Engineer: The target is a PII-like signaling protein from Pseudomonas: MNGFQLTFFTEQSTNYQHLPLGEWLVDFAKRQGVLGATLVSGTEGLDHLGHLHTAHFLSGADHPVTVTISTDEIGCDRLLEALAKESFSLSHIKLPIEYGRVGQAKN

The starting binder is this nanobody, numbered sequentially along its chain: QVQLAESGGGLVQPGGSLRLSCSASGGDIDDYSVGWYRQAPGKQRELVASIGPPGSDLTNYADSVKGRFTISRDNVEKRVYLEMNNLKPEDTAVYYCNAARGKDEYWGQGTQVTVSS

Co-folded model of the target and the binder:
């Protein structure tokens, strides 16, 4: 099955409509009925014994946050049109995907 | 045309409880995120608690009220509540609700909460 993966870029400290924007995006995606959504916070690179690669940003509470949303073909346009009505501006990446299920429950 | 109204404010002793209510006339606040703000004299307005629209599980609280205040939504009555427990003199302020959806935003007129012995 064909669809799209959308990735949005924001920051931990950014709020929208009284709520953290990353969490708001996952919640919005849930209300739109997408295939799935994931919020990831922080930028990391690490070795086994503790050298953490961090972004060149200032240390503190304002770490990068990404939200990845998977949609079917029609759902992507619908989601972007719905987000266009909101009063923010977010960078995003749109990737074509093929999605499916693996494994089978025997009932 | 949406107009918000807060209710449930008043005078209460320290350690007491109040429940604020936010409702709308000329429409409803279904589909809106709702935040409760407060402003004490001489201070900036601050966010106290927020809740996403119906169908959302998302809530947020200021650190100063966590564990004492609870925001909730009644989808039948189309109201948003702020339950305030273990009130302290520092909670004295005018409390405002704000409803937001997309580019639409509405403020109530405010309700006074006074915590004093």
């Amino acid at each position: 099955m064909n669809g799209f993966q959308l990735t949005f870029f924001t920051e931990q400290s950014t709020n929208y409509q009284h709520l953290p924007l990353g969490e708001w995006l996952v919640d919005f995606a849930k209300r739109q009925g997408v295939l799935g959504a994931t919020l990831v916070s922080g930028t990391e690179g690490l070795d086994h014994l503790g050298h953490l690669h961090t972004a060149h940003f200032l240390s503190g509470a304002d770490h990068p946050v990404t939200v990845t949303i998977s949609t079917d073909e029609i759902g992507c346009d619908r989601l972007l049109e719905a987000l266009a009505k909101e009063s923010f501006s977010l960078s995003h990446i749109k990737l074509p995907i093929e999605y499916g299920r693996v494994g089978q429950a025997k009932n | 045309q949406v107009q918000l109204a807060e209710s449930g404010g008043g005078l209460v002793q320290p350690g007491g409880s109040l429940r604020l209510s936010c409702s709308a006339s000329g429409g409803d606040i279904d589909d809106y995120s709702v935040g409760w703000y407060r402003q004490a004299p001489g201070k900036q307005r601050e966010l106290v608690a927020s809740i996403g629209p119906p169908g959302s599980d998302l809530t947020n609280y200021a650190d100063s009220v966590k564990g004492r205040f609870t925001i909730s939504r009644d989808n039948v009555e189309k109201r948003v509540y702020l339950e305030m427990n273990n009130l302290k003199p520092e909670d004295t302020a005018v409390y405002y609700c704000n409803a937001a959806r997309g580019k639409d935003e509405y403020w109530g007129q405010g309700t006074q909460v006074t915590v004093s012995s």

Analyst: All structures here are computed models, and the binding outcomes are predictions drawn from them, not measurements.

Engineer: The first trial is Gly102→Tyr in CDR3. The starting design has no reliable placement on the target, so the glycine's contacts are unknown. Is affinity expected to increase?

Analyst: Yes, an increase is expected, and Tyr102 is carried forward. It packs against the target's Lys85 and Glu86, while its backbone hydrogen-bonds to Ser87. The ring probably anchors the loop with a broad surface that glycine lacks.

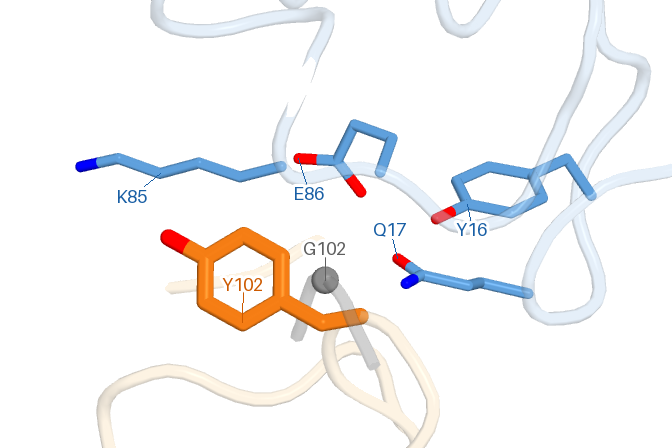
Gly102→Tyr near the target's Tyr16, Gln17, Lys85 and Glu86, with the old side chain gray, the new one orange and target residues blue. The close-ups each come from a single predicted structure, whose polar contacts are dashed; the text counts only contacts that most of the models share.

Engineer: Next come Gly35→Ala in CDR1 and Ser56→Pro in CDR2. Gly35 grazes the target's His18, and Ser56 hydrogen-bonds to its Asp27. Do they impair binding?

Analyst: Yes, predicted binding is severely impaired, and no dependable complex emerges. Proline removes a hydroxyl and restricts the backbone, which may distort CDR2, but the alanine could also be responsible.

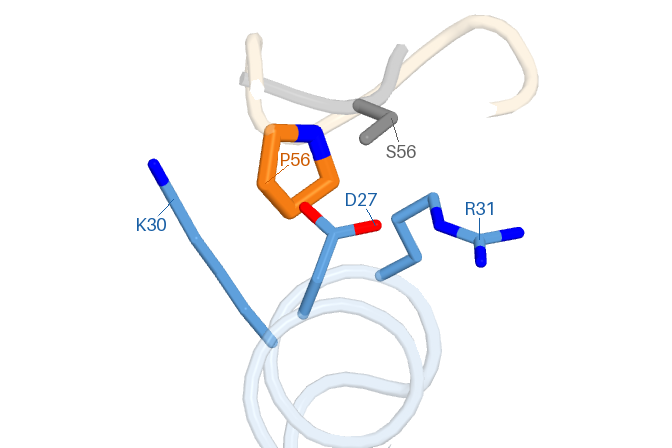
Ser56→Pro, overlaid on the earlier pose, near the target's Asp27, Lys30 and Arg31.

Engineer: Ser33 in CDR1 hydrogen-bonds to the target's Gln17. Should I expect Ser33→Asn to boost binding?

Analyst: No, expect a steep decline, with the binder's placement becoming uncertain. Asparagine can also form hydrogen bonds, so its longer reach may simply not suit this design's geometry.

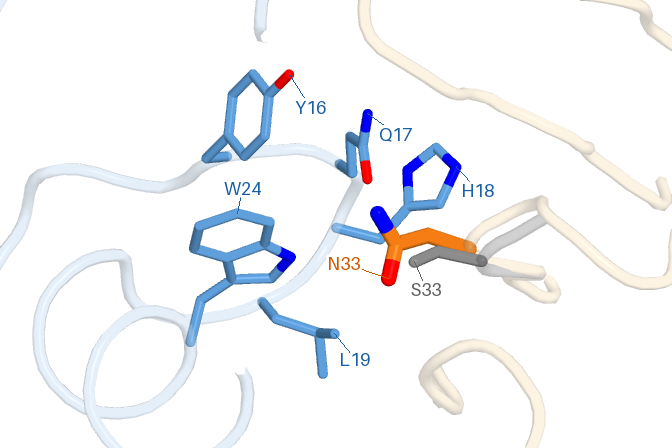
Ser33→Asn, overlaid on the earlier pose, near the target's Gln17, Leu19 and Trp24.

Engineer: Val34 in CDR1 and Glu105 in CDR3 both brush the target's His18. Are Val34→Phe and Glu105→Asp expected to increase affinity?

Analyst: No, a large decrease is expected, without a credible binding mode. Such faint contacts explain little, though phenylalanine's bulk might disturb the nanobody's own packing.

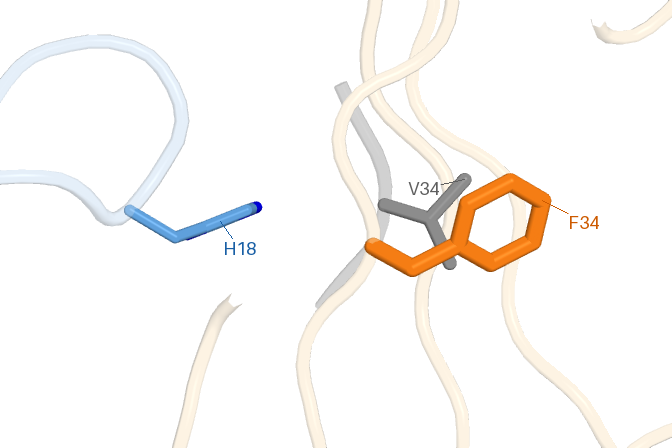
Val34→Phe beside the target's His18.

Engineer: Gly55 in CDR2 grazes the target's Arg31, while Tyr102 holds its Lys85, Glu86 and Ser87. Do Gly55→Tyr and Tyr102→Thr impair binding?

Analyst: Yes, severely, by prediction, and the complex is no longer well defined. Losing the ring at 102 and crowding the loop at 55 are both plausible causes.

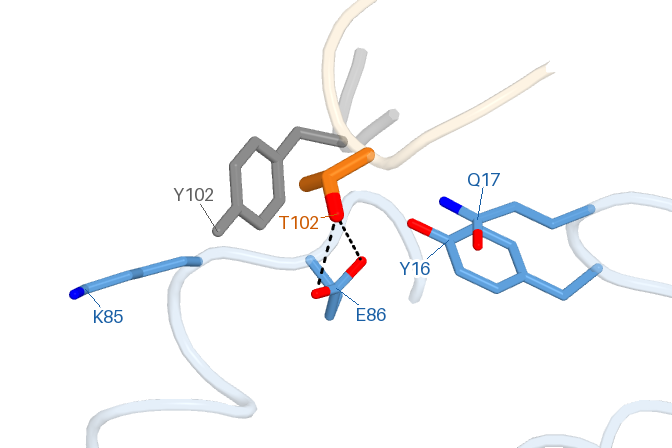
Tyr102→Thr near the target's Gln17, Lys85 and Glu86.

Engineer: Ile51 and Gly52 in CDR2 lightly touch the target's Leu19. Should I expect a boost from Ile51→Thr with Gly52→Met?

Analyst: No, expect a sharp decline and no settled placement. Threonine may weaken the hydrophobic support beneath CDR2, or methionine may not fit where glycine sits.

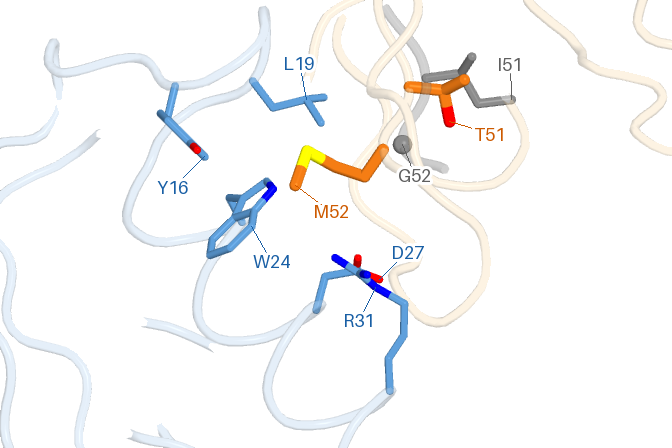
Ile51→Thr and Gly52→Met, overlaid on the earlier pose, near the target's Leu19, Trp24 and Asp27.

Engineer: Thr59 in CDR2 also grazes the target's Leu19. Is Thr59→Val expected to increase affinity?

Analyst: No, essentially no change is expected, so Thr59 stays. Valine makes no lasting contact with the target. The two side chains have similar shapes, and the hydroxyl apparently contributes little.

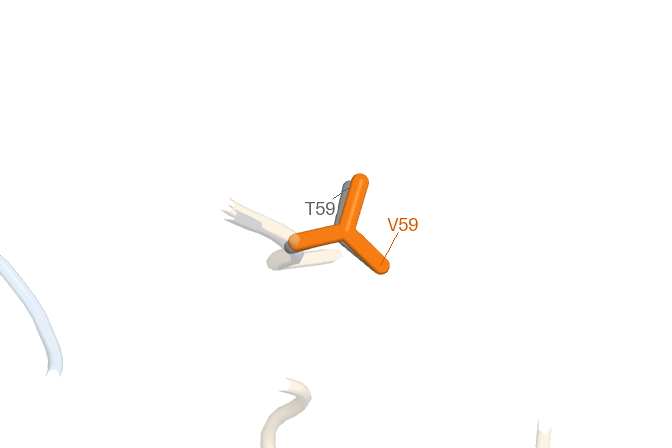
Thr59→Val, with no target residue close enough to be drawn.

Engineer: Does Tyr102→Asn, alone at the position touching the target's Lys85, Glu86 and Ser87, impair binding?

Analyst: Yes, predicted binding is impaired, and the docking becomes unreliable. Asparagine has the same backbone groups to offer Ser87, which suggests that the ring's packing is what holds them in place.

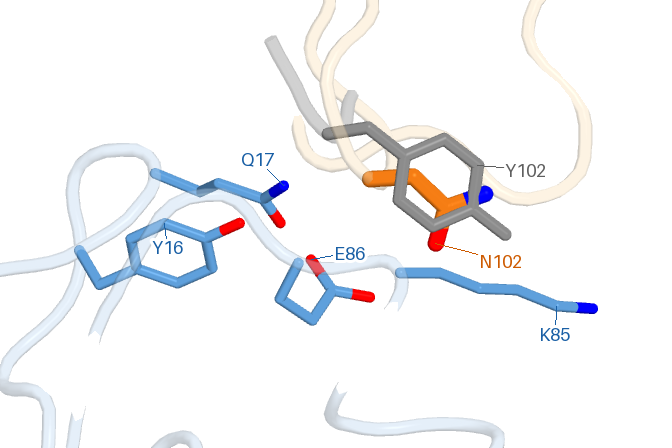
Tyr102→Asn near the target's Gln17, Lys85 and Glu86.

Engineer: In CDR2, Pro53 rests on the target's Arg31, and Leu58 on its Leu19, Glu23, Trp24 and Asp27. Should I expect Pro53→Tyr with Leu58→Met to boost binding?

Analyst: No, expect a large decline, with no trustworthy arrangement. Proline's rigidity may shape the loop, and flexible methionine may fill leucine's site less well, but their effects cannot be separated.

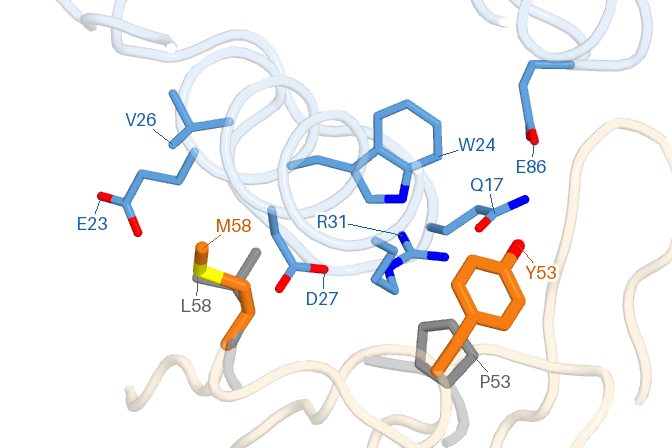
Pro53→Tyr and Leu58→Met, overlaid on the earlier pose, near the target's Glu23, Trp24, Asp27 and Arg31.

Engineer: Is Gly55→Leu, at that light contact with the target's Arg31, expected to increase affinity?

Analyst: No, a large decrease is expected, and the binder finds no clear position. Glycine permits backbone angles that other residues resist, so this loop may need that freedom or lack room for a side chain.

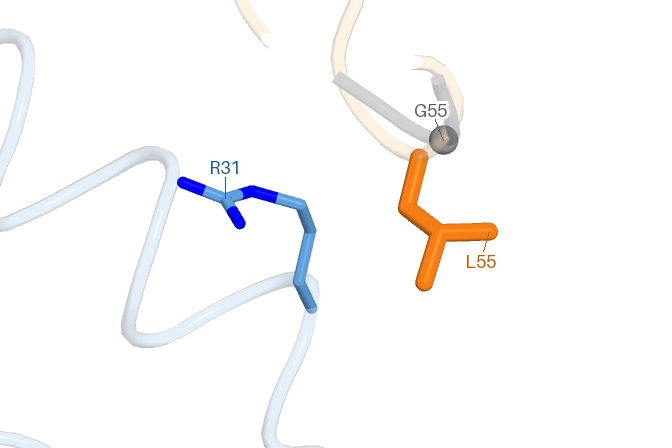
Gly55→Leu, overlaid on the earlier pose, beside the target's Arg31.

Engineer: Tyr102 lies against the target's Lys85 and Glu86, and its neighbor Lys103 against Ser87. Do Tyr102→Met and Lys103→Asn impair binding?

Analyst: Yes, the prediction is much poorer, with no convincing complex. That fits a preference for the ring at 102, although shortening residue 103 may contribute.

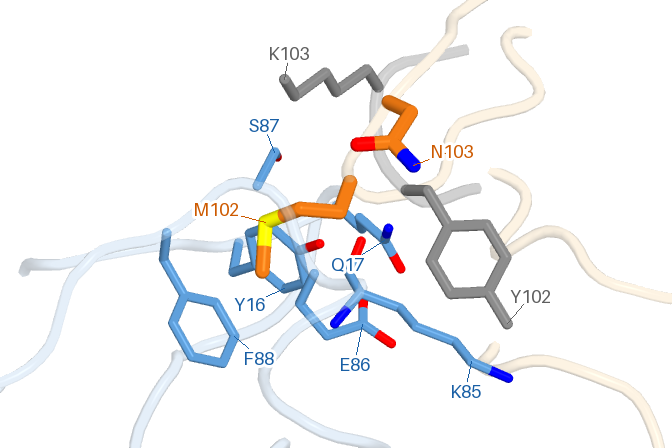
Tyr102→Met and Lys103→Asn, overlaid on the earlier pose, near the target's Lys85, Glu86 and Ser87.

Engineer: Leu58 packs on the target's Leu19, Glu23, Trp24 and Asp27, and Arg101 in CDR3 skims its Gln17. Should I expect a boost from Leu58→Tyr with Arg101→Lys?

Analyst: No, expect about the same binding, so neither is kept. Tyr58 still packs on Leu19 and Glu23 and adds a hydrogen bond to Glu23, but leaves Trp24 and Asp27. Lys101 still skims Gln17. The binder's Ser33 shifts its bonding to the Gln17 backbone and His18, while its Tyr37 and Asp57 lose hydrogen bonds to His18 and Asp27, respectively. Gains and losses seem to cancel.

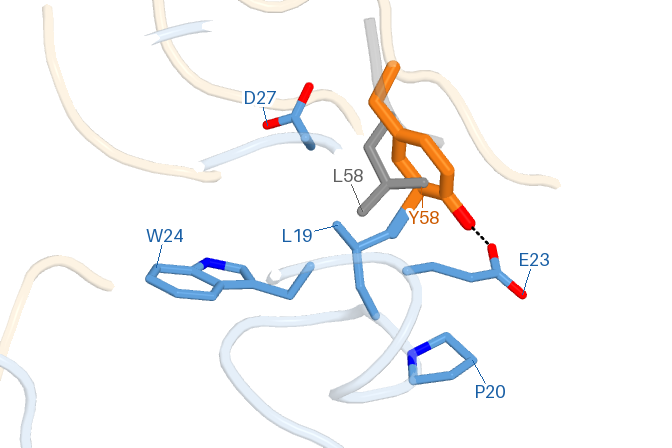
Leu58→Tyr among the target's Leu19, Glu23, Trp24 and Asp27.

Engineer: Ser33 hydrogen-bonds to the target's Gln17, and Ile51 brushes its Leu19. Are Ser33→Arg and Ile51→Tyr expected to increase affinity?

Analyst: No, a large decrease is expected, leaving the binding mode unresolved. Both add bulk near the same target loop, and either might crowd it.

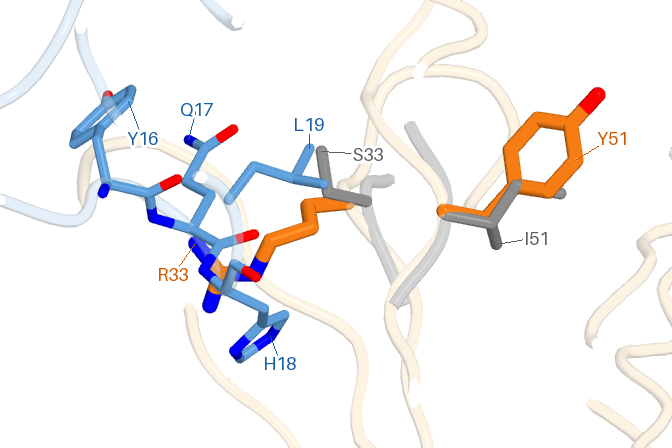
Ser33→Arg and Ile51→Tyr, overlaid on the earlier pose, near the target's Gln17, His18 and Leu19.

Engineer: Asn98 in CDR3 packs on the target's His18 and hydrogen-bonds to it. Does Asn98→Ser impair binding?

Analyst: No, it improves predicted binding and joins Tyr102 in the best design so far. Serine keeps both interactions and adds a backbone hydrogen bond to His18, although the binder's Leu47 stops packing there. The shorter side chain probably lets the histidine settle closer to CDR3.

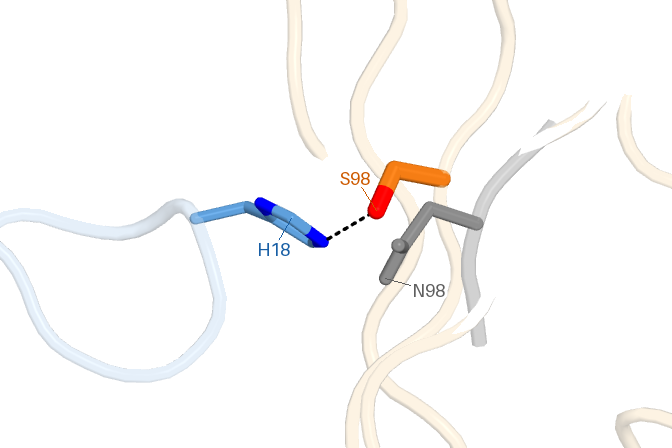
Asn98→Ser beside the target's His18.

Engineer: Pro54 in CDR2 has no persistent target contact, and Ser56 hydrogen-bonds to the target's Asp27. Should I expect Pro54→Ala with Ser56→Gly to boost binding?

Analyst: Yes, a boost is likely, and both are carried forward. Ala54 grazes Arg31, and Gly56 gives up the hydrogen bond for light contact with Asp27, Lys30 and Arg31. The binder's Pro53 now packs on Arg31 and its Asp57 on Lys30, though Asp57 also nears the like-charged Asp27. Its Ser98 and Ala100 stop packing on His18. Together, the substitutions may loosen CDR2 enough to fit the target's helix better.

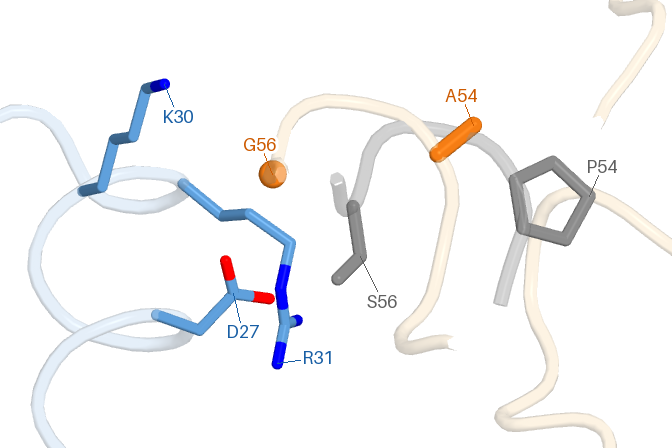
Pro54→Ala and Ser56→Gly near the target's Asp27, Lys30 and Arg31.

Engineer: Ser33 now packs on the target's Gln17 as well as hydrogen-bonding to it. Is Ser33→Arg alone expected to increase affinity?

Analyst: No, a large decrease is expected, with no reliable placement. Arginine is probably too long for this spot, and its charge may be hard to accommodate.

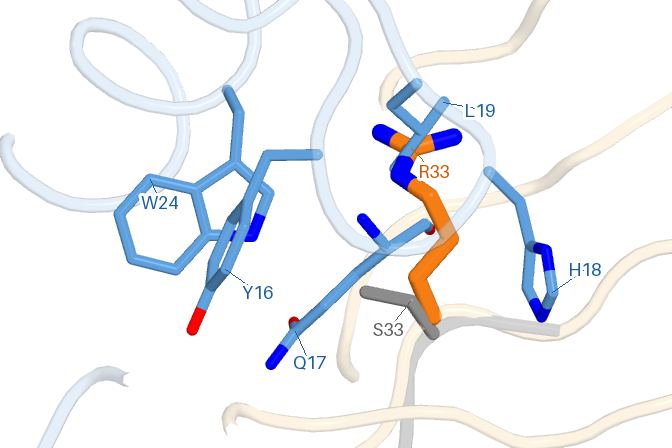
Ser33→Arg, overlaid on the earlier pose, near the target's Gln17, Leu19 and Trp24.

Engineer: Ser50 in CDR2 hydrogen-bonds to the backbone of the target's His18 and packs on His18 and Leu19. Does Ser50→Thr impair binding?

Analyst: Yes, predicted binding is impaired. Threonine keeps the hydrogen bond and the Leu19 contact but no longer packs on His18. The binder's Ser98 loses its hydrogen bonds to His18, and its Asn60 leaves Pro20. The extra methyl seems to nudge the target's loop out of place.

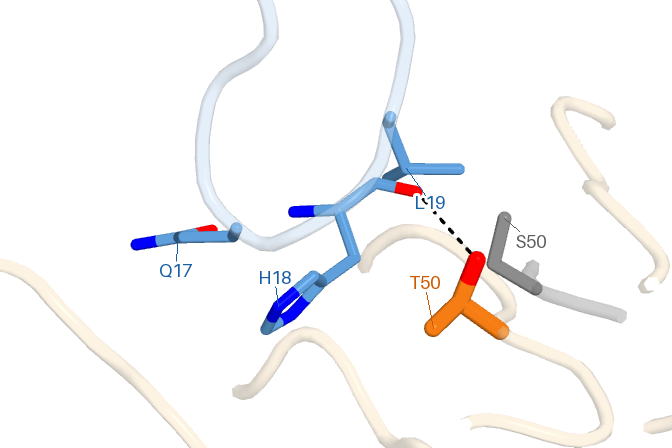
Ser50→Thr near the target's Gln17, His18 and Leu19.

Engineer: Gly55 brushes the target's Lys30 and Arg31. Leu58 packs on its Leu19, Glu23, Trp24 and Asp27, with a backbone hydrogen bond to Asp27. Should I expect a boost from Gly55→Val with Leu58→Asn?

Analyst: No, expect a steep decline and an ill-defined complex. Valine may strain the loop, as leucine seems to at 55, and small, polar asparagine is probably a poor partner for Leu19 and Trp24.

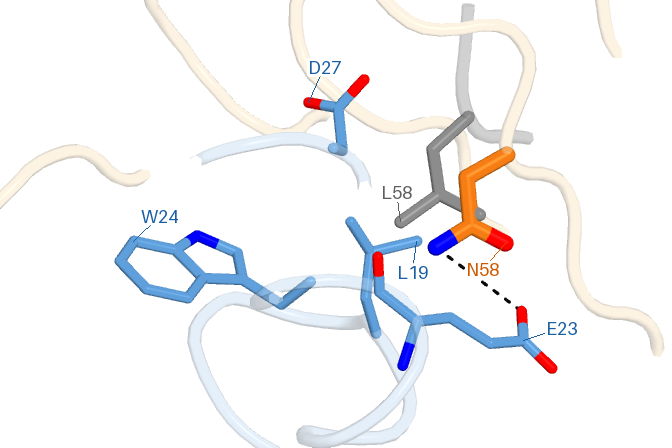
Leu58→Asn among the target's Leu19, Glu23, Trp24 and Asp27.

Engineer: Ser33 packs on and hydrogen-bonds to the target's Gln17. Asp57 in CDR2 packs and forms a salt bridge with the target's Lys30, and hydrogen-bonds through its backbone to the like-charged Asp27. Are Ser33→Asn and Asp57→Tyr expected to increase affinity?

Analyst: Yes, an increase is expected, and both are kept. Asn33 hydrogen-bonds to Gln17 and Trp24 and packs on Gln17 and Leu19. Tyr57 retains the backbone bond and packs on Val26, Asp27 and Lys30, plausibly repaying the lost salt bridge with a broader contact and less repulsion. The binder's Gly55 gains a backbone hydrogen bond to Lys30, while its Ser98 loses its backbone bond to His18. Asn33 alone fares badly in the earlier design, so its effect may depend on its surroundings, and neither substitution can take sole credit.

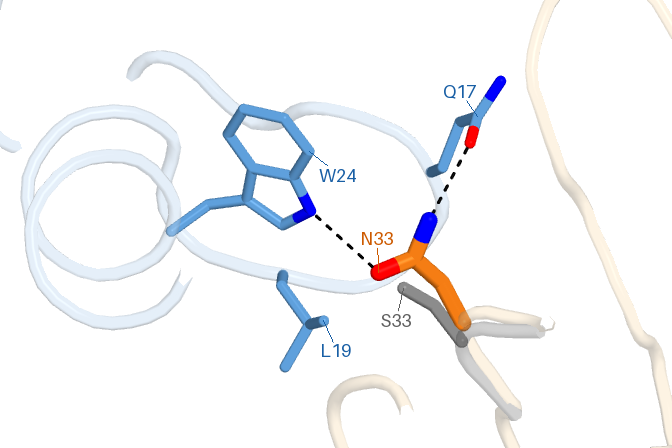
Ser33→Asn among the target's Gln17, Leu19 and Trp24.

Engineer: Which design is best overall?

Analyst: The one combining Ser33→Asn, Pro54→Ala, Ser56→Gly, Asp57→Tyr, Asn98→Ser and Gly102→Tyr. It has a confidently modelled interface and is predicted to bind far better than the starting design.

Its sequence is: QVQLAESGGGLVQPGGSLRLSCSASGGDIDDYNVGWYRQAPGKQRELVASIGPAGGYLTNYADSVKGRFTISRDNVEKRVYLEMNNLKPEDTAVYYCSAARYKDEYWGQGTQVTVSS

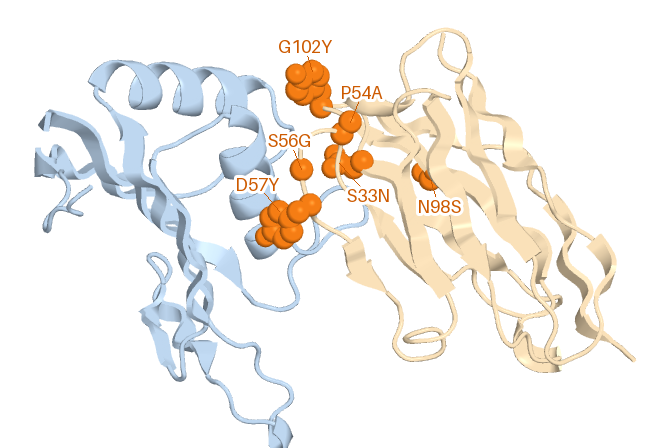
The whole final complex, with the target pale blue, the binder pale orange and side chains that differ from the start as orange spheres.

Engineer: What does this target want from a binder?

Analyst: The predictions favor compact polar side chains around the target's loop from Gln17 to Pro20. The binder's Ser50 and Ser98 hydrogen-bond to His18, joined by framework Tyr37, while Asn33 bridges Gln17 and Trp24. Its Ala100 and framework Asn60 pack on Gln17 and Pro20, respectively.

Along the target's helix from Glu23 to Arg31, they favor hydrophobic or aromatic packing from the binder's Pro53, Tyr57 and Leu58, with glycines at 55 and 56 and backbone hydrogen bonds to Asp27 and Lys30. At the target's Lys85 and Glu86, they favor tyrosine at binder position 102, whose backbone bonds to Gln17 and Ser87.

They disfavor arginine at 33, even an extra methyl at 50, bulk at 55 and losing the ring at 102. Added bulk at 34, 51, 52 or 53 and proline at 56 also look risky, though these appear only in paired substitutions.